# Reading an antibody interface with a cupin protein

The target is a cupin type-2 domain-containing protein, and the binder is an antibody Fv.

Target sequence: MQEVPQAASETVEVVDGVHLTQLAAGEAMSVQHFHIEPSAVVPEHSHPHEQVGYVITGTLTFEVDGEEFVVGPGDSYVVPGDEPHGAENRRDDPVSGIDVFSPPRTDPDWLD

Starting design: VH: EVQLVESGGGLVQPGGSLRLSCAASGFKLEIYYMHWVRQAPGKGLEWVASIGVFERSISYADSVKGRFTISADTSKNTAYLQMNSLRAEDTAVYYCARHGNGAFDYWGQGTLVTVSS VL: DIQMTQSPSSLSASVGDRVTITCRASQSIFNYLAWYQQKPGKAPKLLIYSADTLESGVPSRFSGSRSGTDFTLTISSLQPEDFATYYCQQLWSDSYTFGQGTKVEIK

All structures and binding effects here come from computation, not measurement. Numbering runs sequentially along each chain, and residues with no chain label belong to the target.

At the start, heavy-chain CDR-H1 lies along the Glu44–Pro48 loop and touches Pro84. CDR-H2 reaches Val14, Val15, Val42, Pro43, His45, His47 and Arg105, while the CDR-H3 backbone hydrogen-bonds to Asp82. Light-chain aromatics cover Ala28, Pro103 and Pro104. Each design modifies the running best and is compared with it.

## Heavy-chain I31Y and G100K, light-chain Y32F and W92Y

Heavy-chain Ile31 contacts Glu44, His45 and Pro84 and hydrogen-bonds to Ser46, while heavy-chain Gly100 grazes Asp82. Light-chain Tyr32 and Trp92 share Pro103. Are these substitutions likely to hurt the interaction?

Result: Yes, predicted binding is far worse. No reliable pose emerges, so the cause is uncertain, though the larger heavy-chain residues may crowd the interface.

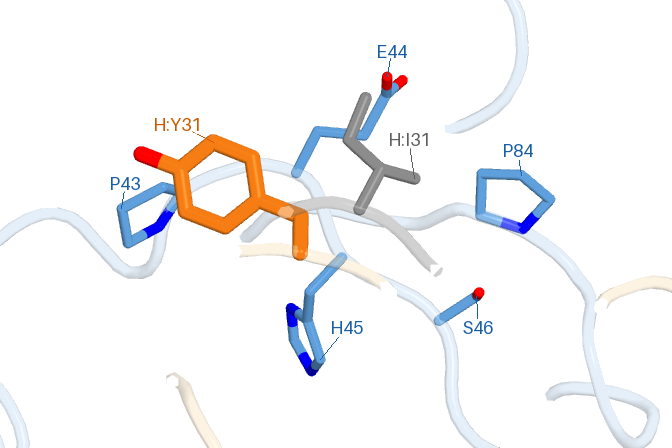
Heavy-chain I31Y near Glu44, His45, Ser46 and Pro84, with the old side chain gray, the new one orange and target residues blue. Here and below, any dashes link polar atoms that lie close in one sampled model; only those that persist from model to model count as bonds in the text.

## Heavy-chain E30T and H99N, light-chain Y32F and W92Y

Heavy-chain Glu30 has no lasting contact, and heavy-chain His99 rests on Pro48. Light-chain Tyr32 touches Pro103, and light-chain Trp92 spans Ala28, Pro103 and Pro104. How do these substitutions change affinity?

Result: Predicted affinity is about unchanged, and the starting design stays. Heavy-chain Asn99 adds a hydrogen bond to Asp82, and light-chain Tyr92 trades Ala28 for a bond to the Glu27 backbone. Heavy-chain Arg56 loses its bond to Val14. Gains and losses may cancel.

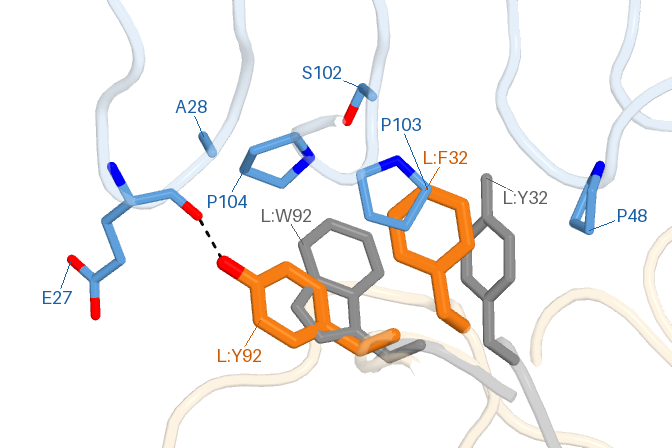
Light-chain W92Y and Y32F near Glu27, Ala28, Pro103 and Pro104.

## Heavy-chain Y32W, Y33F and G102P, light-chain Y32P

In the heavy chain, Tyr32 touches Pro84, Tyr33 lies against His47 and Pro48 and hydrogen-bonds to Arg105, and the Gly102 backbone bonds to Asp82. Light-chain Tyr32 meets Pro103. Is binding increased, decreased or unchanged?

Result: Sharply decreased, by prediction, with no dependable pose. Phenylalanine lacks tyrosine's hydroxyl and proline lacks a backbone NH, so lost hydrogen bonds may contribute.

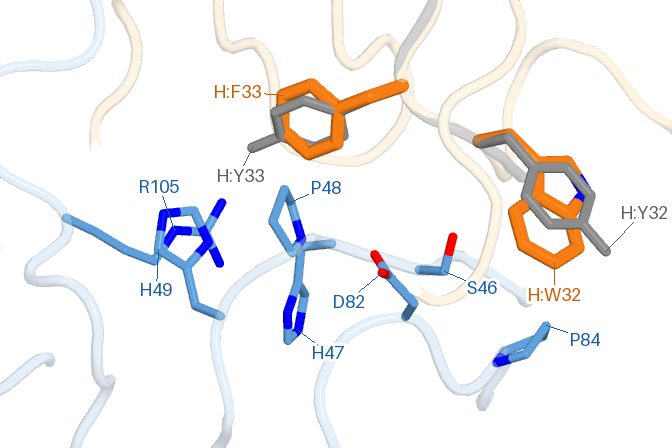
Heavy-chain Y33F and Y32W, overlaid on the earlier pose, near His47, Pro48, Pro84 and Arg105.

## Heavy-chain Y32K, Y33V and S57D, light-chain Y32F

Heavy-chain Tyr32 and Tyr33 cover Pro84, His47 and Pro48, heavy-chain Ser57 has no persistent partner, and light-chain Tyr32 touches Pro103. Do these substitutions raise binding?

Result: They don't; modelled binding falls steeply and the pose is unresolved. Removing the heavy-chain rings plausibly sacrifices flat surfaces suited to proline and histidine.

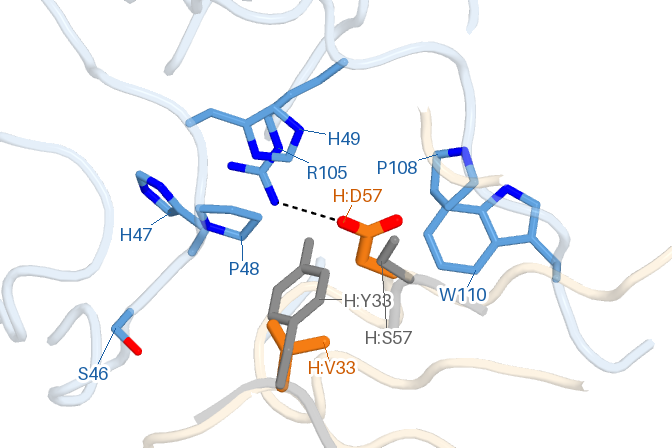
Heavy-chain Y33V and S57D near His47, Pro48, Arg105 and Trp110.

## Heavy-chain E55D, S57T and G102S

Heavy-chain Glu55 contacts His47 and forms a salt bridge with Arg105. Heavy-chain Ser57 lacks a regular contact, and heavy-chain Gly102 bonds to Asp82 through its backbone. Do these substitutions compromise binding?

Result: They don't; predicted binding strengthens, and this becomes the running best. Heavy-chain Asp55 keeps the salt bridge, nestles against Arg105 and gains a backbone hydrogen bond to Trp110. Heavy-chain Thr57 brushes Arg105. Heavy-chain Ser102 keeps the Asp82 bond, although heavy-chain Asn101 loses its own. The shorter acid may help draw CDR-H2 toward the target's C-terminal tail.

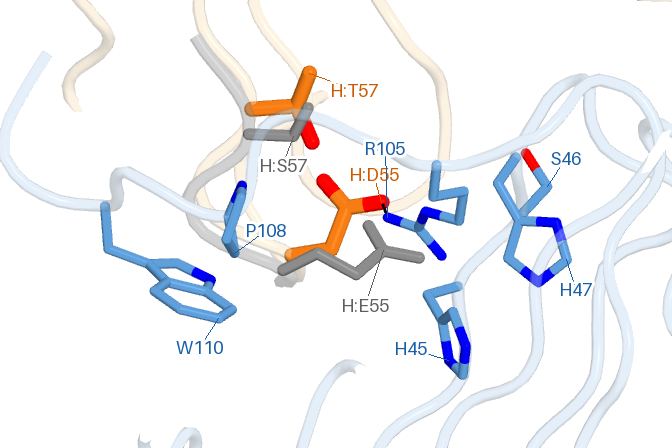
Heavy-chain E55D and S57T near His47, Arg105 and Trp110.

## Heavy-chain I31T, light-chain W92F

Heavy-chain Ile31 sits against Glu44, His45 and Pro84, and light-chain Trp92 against Ala28, Pro103 and Pro104. Do these substitutions raise, lower or preserve binding?

Result: They lower predicted binding greatly, leaving no trustworthy pose. Both shrink a nonpolar contact surface, and either could be responsible.

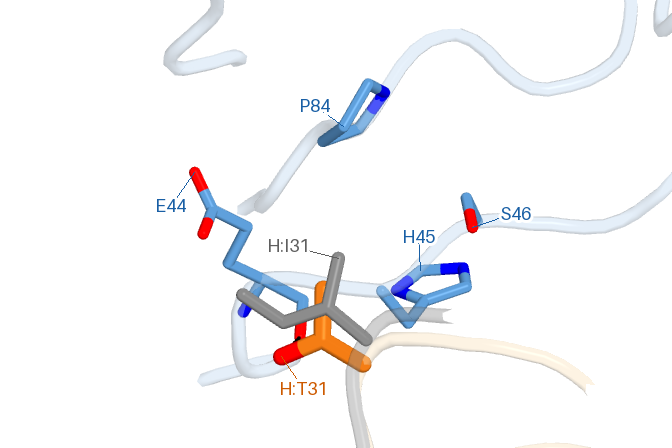
Heavy-chain I31T near Glu44, His45, Ser46 and Pro84.

## Heavy-chain F54N, light-chain Y32W

Heavy-chain Phe54 now lies against Val42, Pro43 and His45. Light-chain Tyr32 touches Pro103 and hydrogen-bonds to the backbone of target Ser102. Is this pair likely to hurt the interaction?

Result: No, it is predicted to help, and both substitutions carry forward. Heavy-chain Asn54 contacts Pro43, Glu44 and His45 and bonds to the Glu44 backbone, suggesting that an amide suits this loop edge. Light-chain Trp32 gives up the hydrogen bond, but its broader ring spans Pro48 and Pro103. Heavy-chain Ile51 gains Leu111, and heavy-chain Asp55 shifts its packing from Arg105 to His45 and His47.

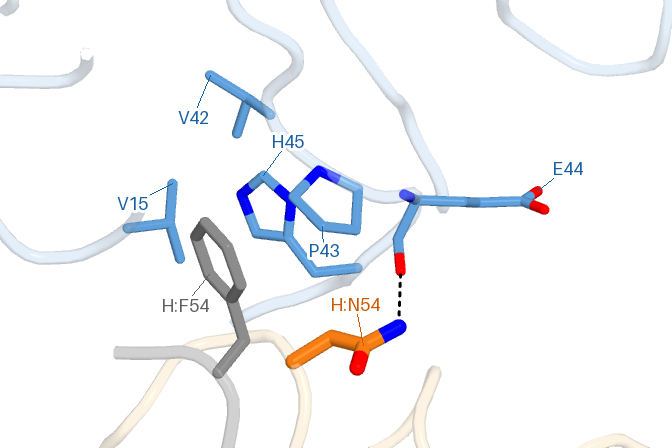
Heavy-chain F54N near Val42, Pro43, Glu44 and His45.

## Heavy-chain R56G and G100I

Heavy-chain Arg56 rests on Val15 and hydrogen-bonds to the backbones of Leu111 and Asp112. Heavy-chain Gly100 only skims Asp82. How does this pair change affinity?

Result: Expected affinity drops a long way, and no convincing pose forms. Losing the arginine may release the tail, or isoleucine may crowd CDR-H3.

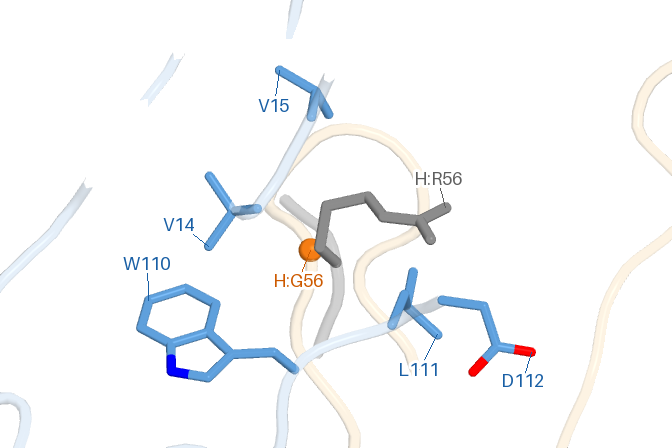
Heavy-chain R56G near Val14, Val15, Leu111 and Asp112.

## Heavy-chain Y33M, light-chain W92V

Heavy-chain Tyr33 covers His47 and Pro48, and light-chain Trp92 covers Ala28, Pro103 and Pro104. Is binding increased, decreased or unchanged?

Result: Greatly decreased in the prediction. Heavy-chain Met33 merely brushes Ser46, His47 and Pro48, and light-chain Val92 retains only Pro103. Light-chain Phe30 picks up Ala28, while light-chain Trp32 exchanges Pro48 for target Ser102. The aliphatic replacements seem to cover these prolines less well than rings do.

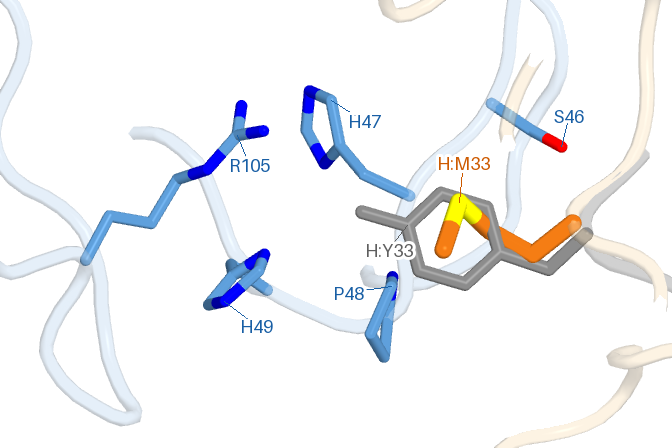
Heavy-chain Y33M near Ser46, His47 and Pro48.

## Heavy-chain I58Y and H99W

Heavy-chain Ile58 touches Leu111 and pairs backbone to backbone with Asp109. Heavy-chain His99 sits on Pro48. Do these substitutions raise binding?

Result: They don't; computed binding is lower. Heavy-chain Tyr58 adds packing with Asp109 and Trp110, and heavy-chain Trp99 and Ser102 gain hydrogen bonds to Asp82, while heavy-chain Tyr32 loses Pro84. The contacts do not readily explain the decline.

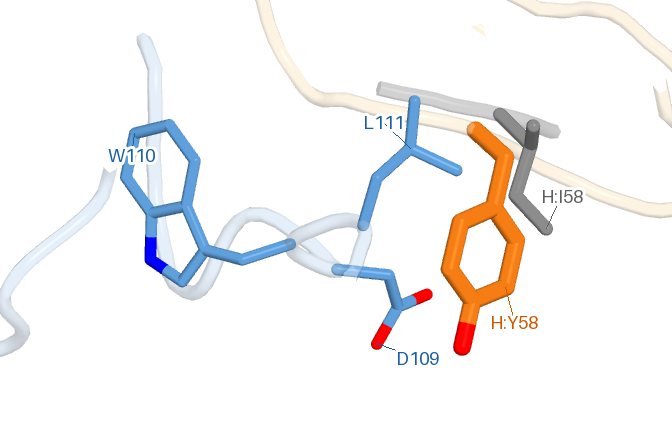
Heavy-chain I58Y near Asp109, Trp110 and Leu111.

## Heavy-chain I31L, Y32G and D55T

Heavy-chain Ile31 holds the Glu44–Ser46 stretch and shares Pro84 with heavy-chain Tyr32. Heavy-chain Asp55 touches His45 and His47 and pairs with Arg105. Do these substitutions compromise binding?

Result: Yes, predicted binding suffers badly, with no credible pose. Threonine cannot form the salt bridge and glycine offers Pro84 no side chain, either of which could matter.

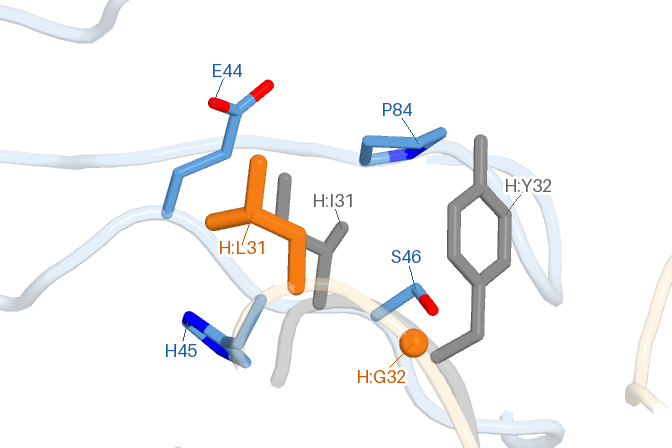
Heavy-chain I31L and Y32G, overlaid on the earlier pose, near Glu44, His45, Ser46 and Pro84.

## Heavy-chain N101K, S102G, A103V and D105A

In heavy-chain CDR-H3, Asn101 and Ala103 graze target Asp82, Ser102 bonds to it through the backbone, and Asp105 has no stable contact. Do these substitutions raise, lower or preserve binding?

Result: They raise predicted binding, giving a new running best. Contacts change little: heavy-chain Gly102 keeps the bond, Lys101 only grazes the target, and Val103 and Ala105 make no lasting contact. A more positive loop may suit acidic Asp82, but that is conjecture.

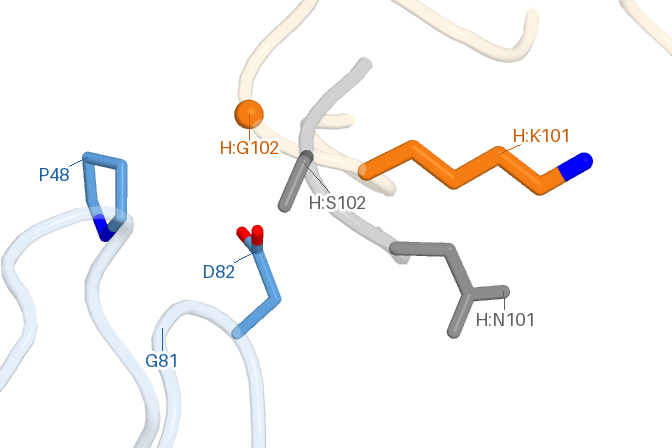
Heavy-chain S102G and N101K near Pro48, Gly81 and Asp82.

## Heavy-chain I51L and T57S

Heavy-chain Ile51 meets Leu111, and heavy-chain Thr57 meets Trp110. Is this pair likely to hurt the interaction?

Result: No, predicted binding stays about level, and the running best stands. Heavy-chain Leu51 keeps Leu111, while heavy-chain Ser57 lightly touches Arg105 and the tail. These conservative changes appear tolerated.

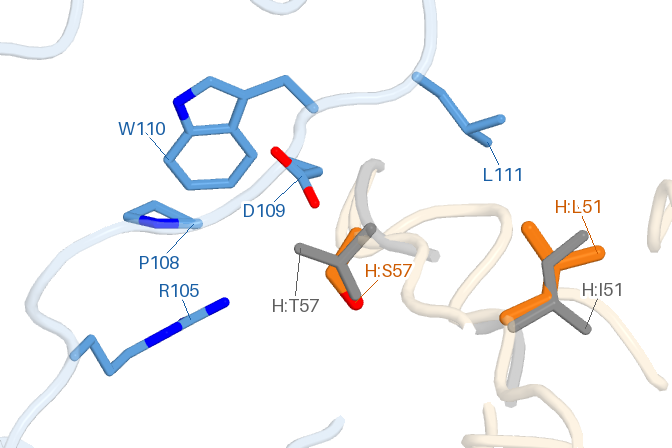
Heavy-chain T57S and I51L near Arg105, Trp110 and Leu111.

## Heavy-chain I31V, N54L, T57N and G100A

In the heavy chain, Ile31 lies along Glu44–Ser46, Asn54 bonds to the Glu44 backbone, Thr57 leans on Trp110, and Gly100 skims Asp82. How do these substitutions change affinity?

Result: Modelled affinity is much lower. Heavy-chain Val31 and Ala100 keep their predecessors' contacts, but heavy-chain Leu54 loses Glu44 and Asn57 only brushes Trp110. Nearby, heavy-chain Ile51, Asp55 and Arg56 lose Leu111, His45 and Val15, respectively. A loosened CDR-H2 is a plausible cause, despite new contacts from heavy-chain Arg56 to Trp110 and Lys101 to Asp82.

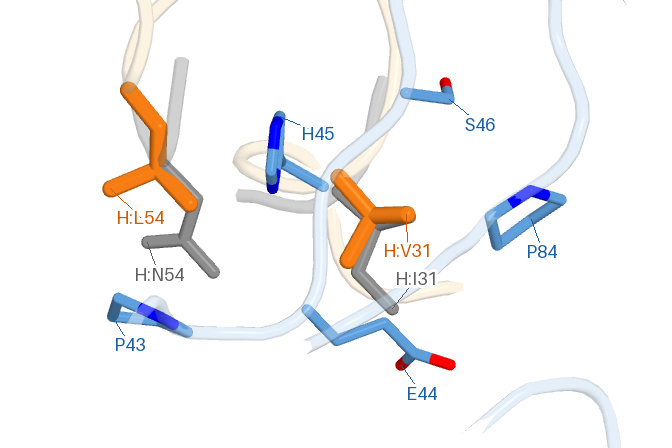
Heavy-chain I31V and N54L near Pro43, Glu44, His45 and Pro84.

## Heavy-chain I31L, D55Q, R56K and I58H

In the heavy chain, Ile31 contacts Glu44–Ser46 and Pro84, Asp55 pairs with Arg105, Arg56 links Val14 and Val15 with Leu111 and Asp112, and Ile58 holds Asp109 and Leu111. Is binding increased, decreased or unchanged?

Result: Heavily decreased, as computed, and the pose is uncertain. Neutralizing the acid while altering the tail contacts may undo the CDR-H2 grip.

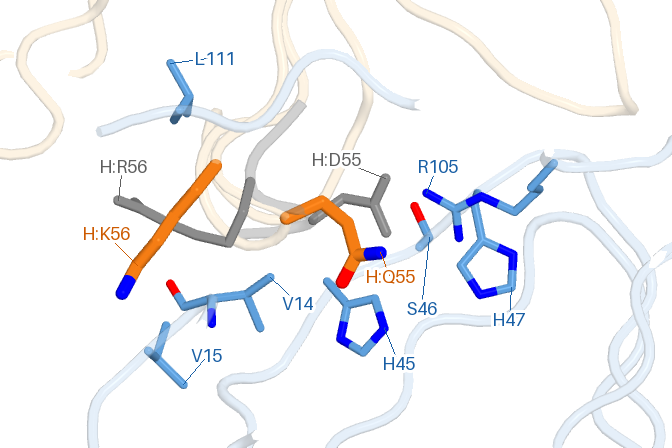
Heavy-chain D55Q and R56K, overlaid on the earlier pose, near Val14, Val15, Arg105 and Leu111.

## Heavy-chain D55E and K101N

Heavy-chain Asp55 touches His45 and pairs with Arg105, while heavy-chain Lys101 grazes Asp82. Does restoring these starting residues raise binding?

Result: It doesn't; predicted binding is far weaker. Heavy-chain Glu55 keeps the salt bridge, bonds to His45 and touches His47, and heavy-chain Asn101 makes a backbone bond to Asp82. These contacts do not account for the loss, though side-chain length or loop charge might.

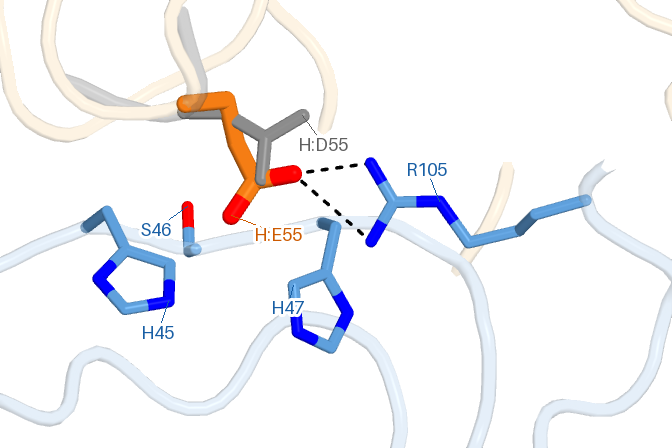
Heavy-chain D55E near His45, His47 and Arg105.

## The overall best design

The best design carries heavy-chain F54N, E55D, S57T, N101K, A103V and D105A with light-chain Y32W; heavy-chain position 102 is back to glycine. Its predicted binding is far better than the start's, and its modelled interface is confident.

Final design: VH: EVQLVESGGGLVQPGGSLRLSCAASGFKLEIYYMHWVRQAPGKGLEWVASIGVNDRTISYADSVKGRFTISADTSKNTAYLQMNSLRAEDTAVYYCARHGKGVFAYWGQGTLVTVSS VL: DIQMTQSPSSLSASVGDRVTITCRASQSIFNWLAWYQQKPGKAPKLLIYSADTLESGVPSRFSGSRSGTDFTLTISSLQPEDFATYYCQQLWSDSYTFGQGTKVEIK

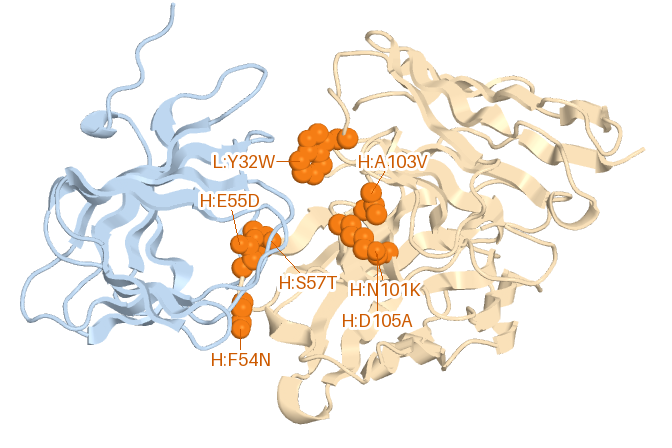
The final complex, with the target pale blue, the binder pale orange and side chains that differ from the start as orange spheres.

## What this target wants

No substitution is tested alone, so these preferences are inferences.

Along the Pro43–Pro48 loop and Pro84, the predictions favor heavy-chain Ile31, aromatic Tyr32 and Tyr33, and a small amide at heavy-chain 54 that bonds to the Glu44 backbone. Arg105 appears best served by a short acid at heavy-chain 55. The tail is held by heavy-chain Arg56, a small hydroxyl residue at 57, and aliphatic residues at 51 and 58.

Near Asp82, the predictions favor a backbone hydrogen bond from heavy-chain 102, glycine at heavy-chain 100 and possibly a more positive CDR-H3. Across Ala28, Pro48, Pro103 and Pro104, they favor broad rings at light-chain 32 and 92.

They argue against replacing heavy-chain Ile31, Tyr33 or Arg56, neutralizing heavy-chain Asp55, stripping rings from the proline contacts, or adding bulk merely to gain contacts.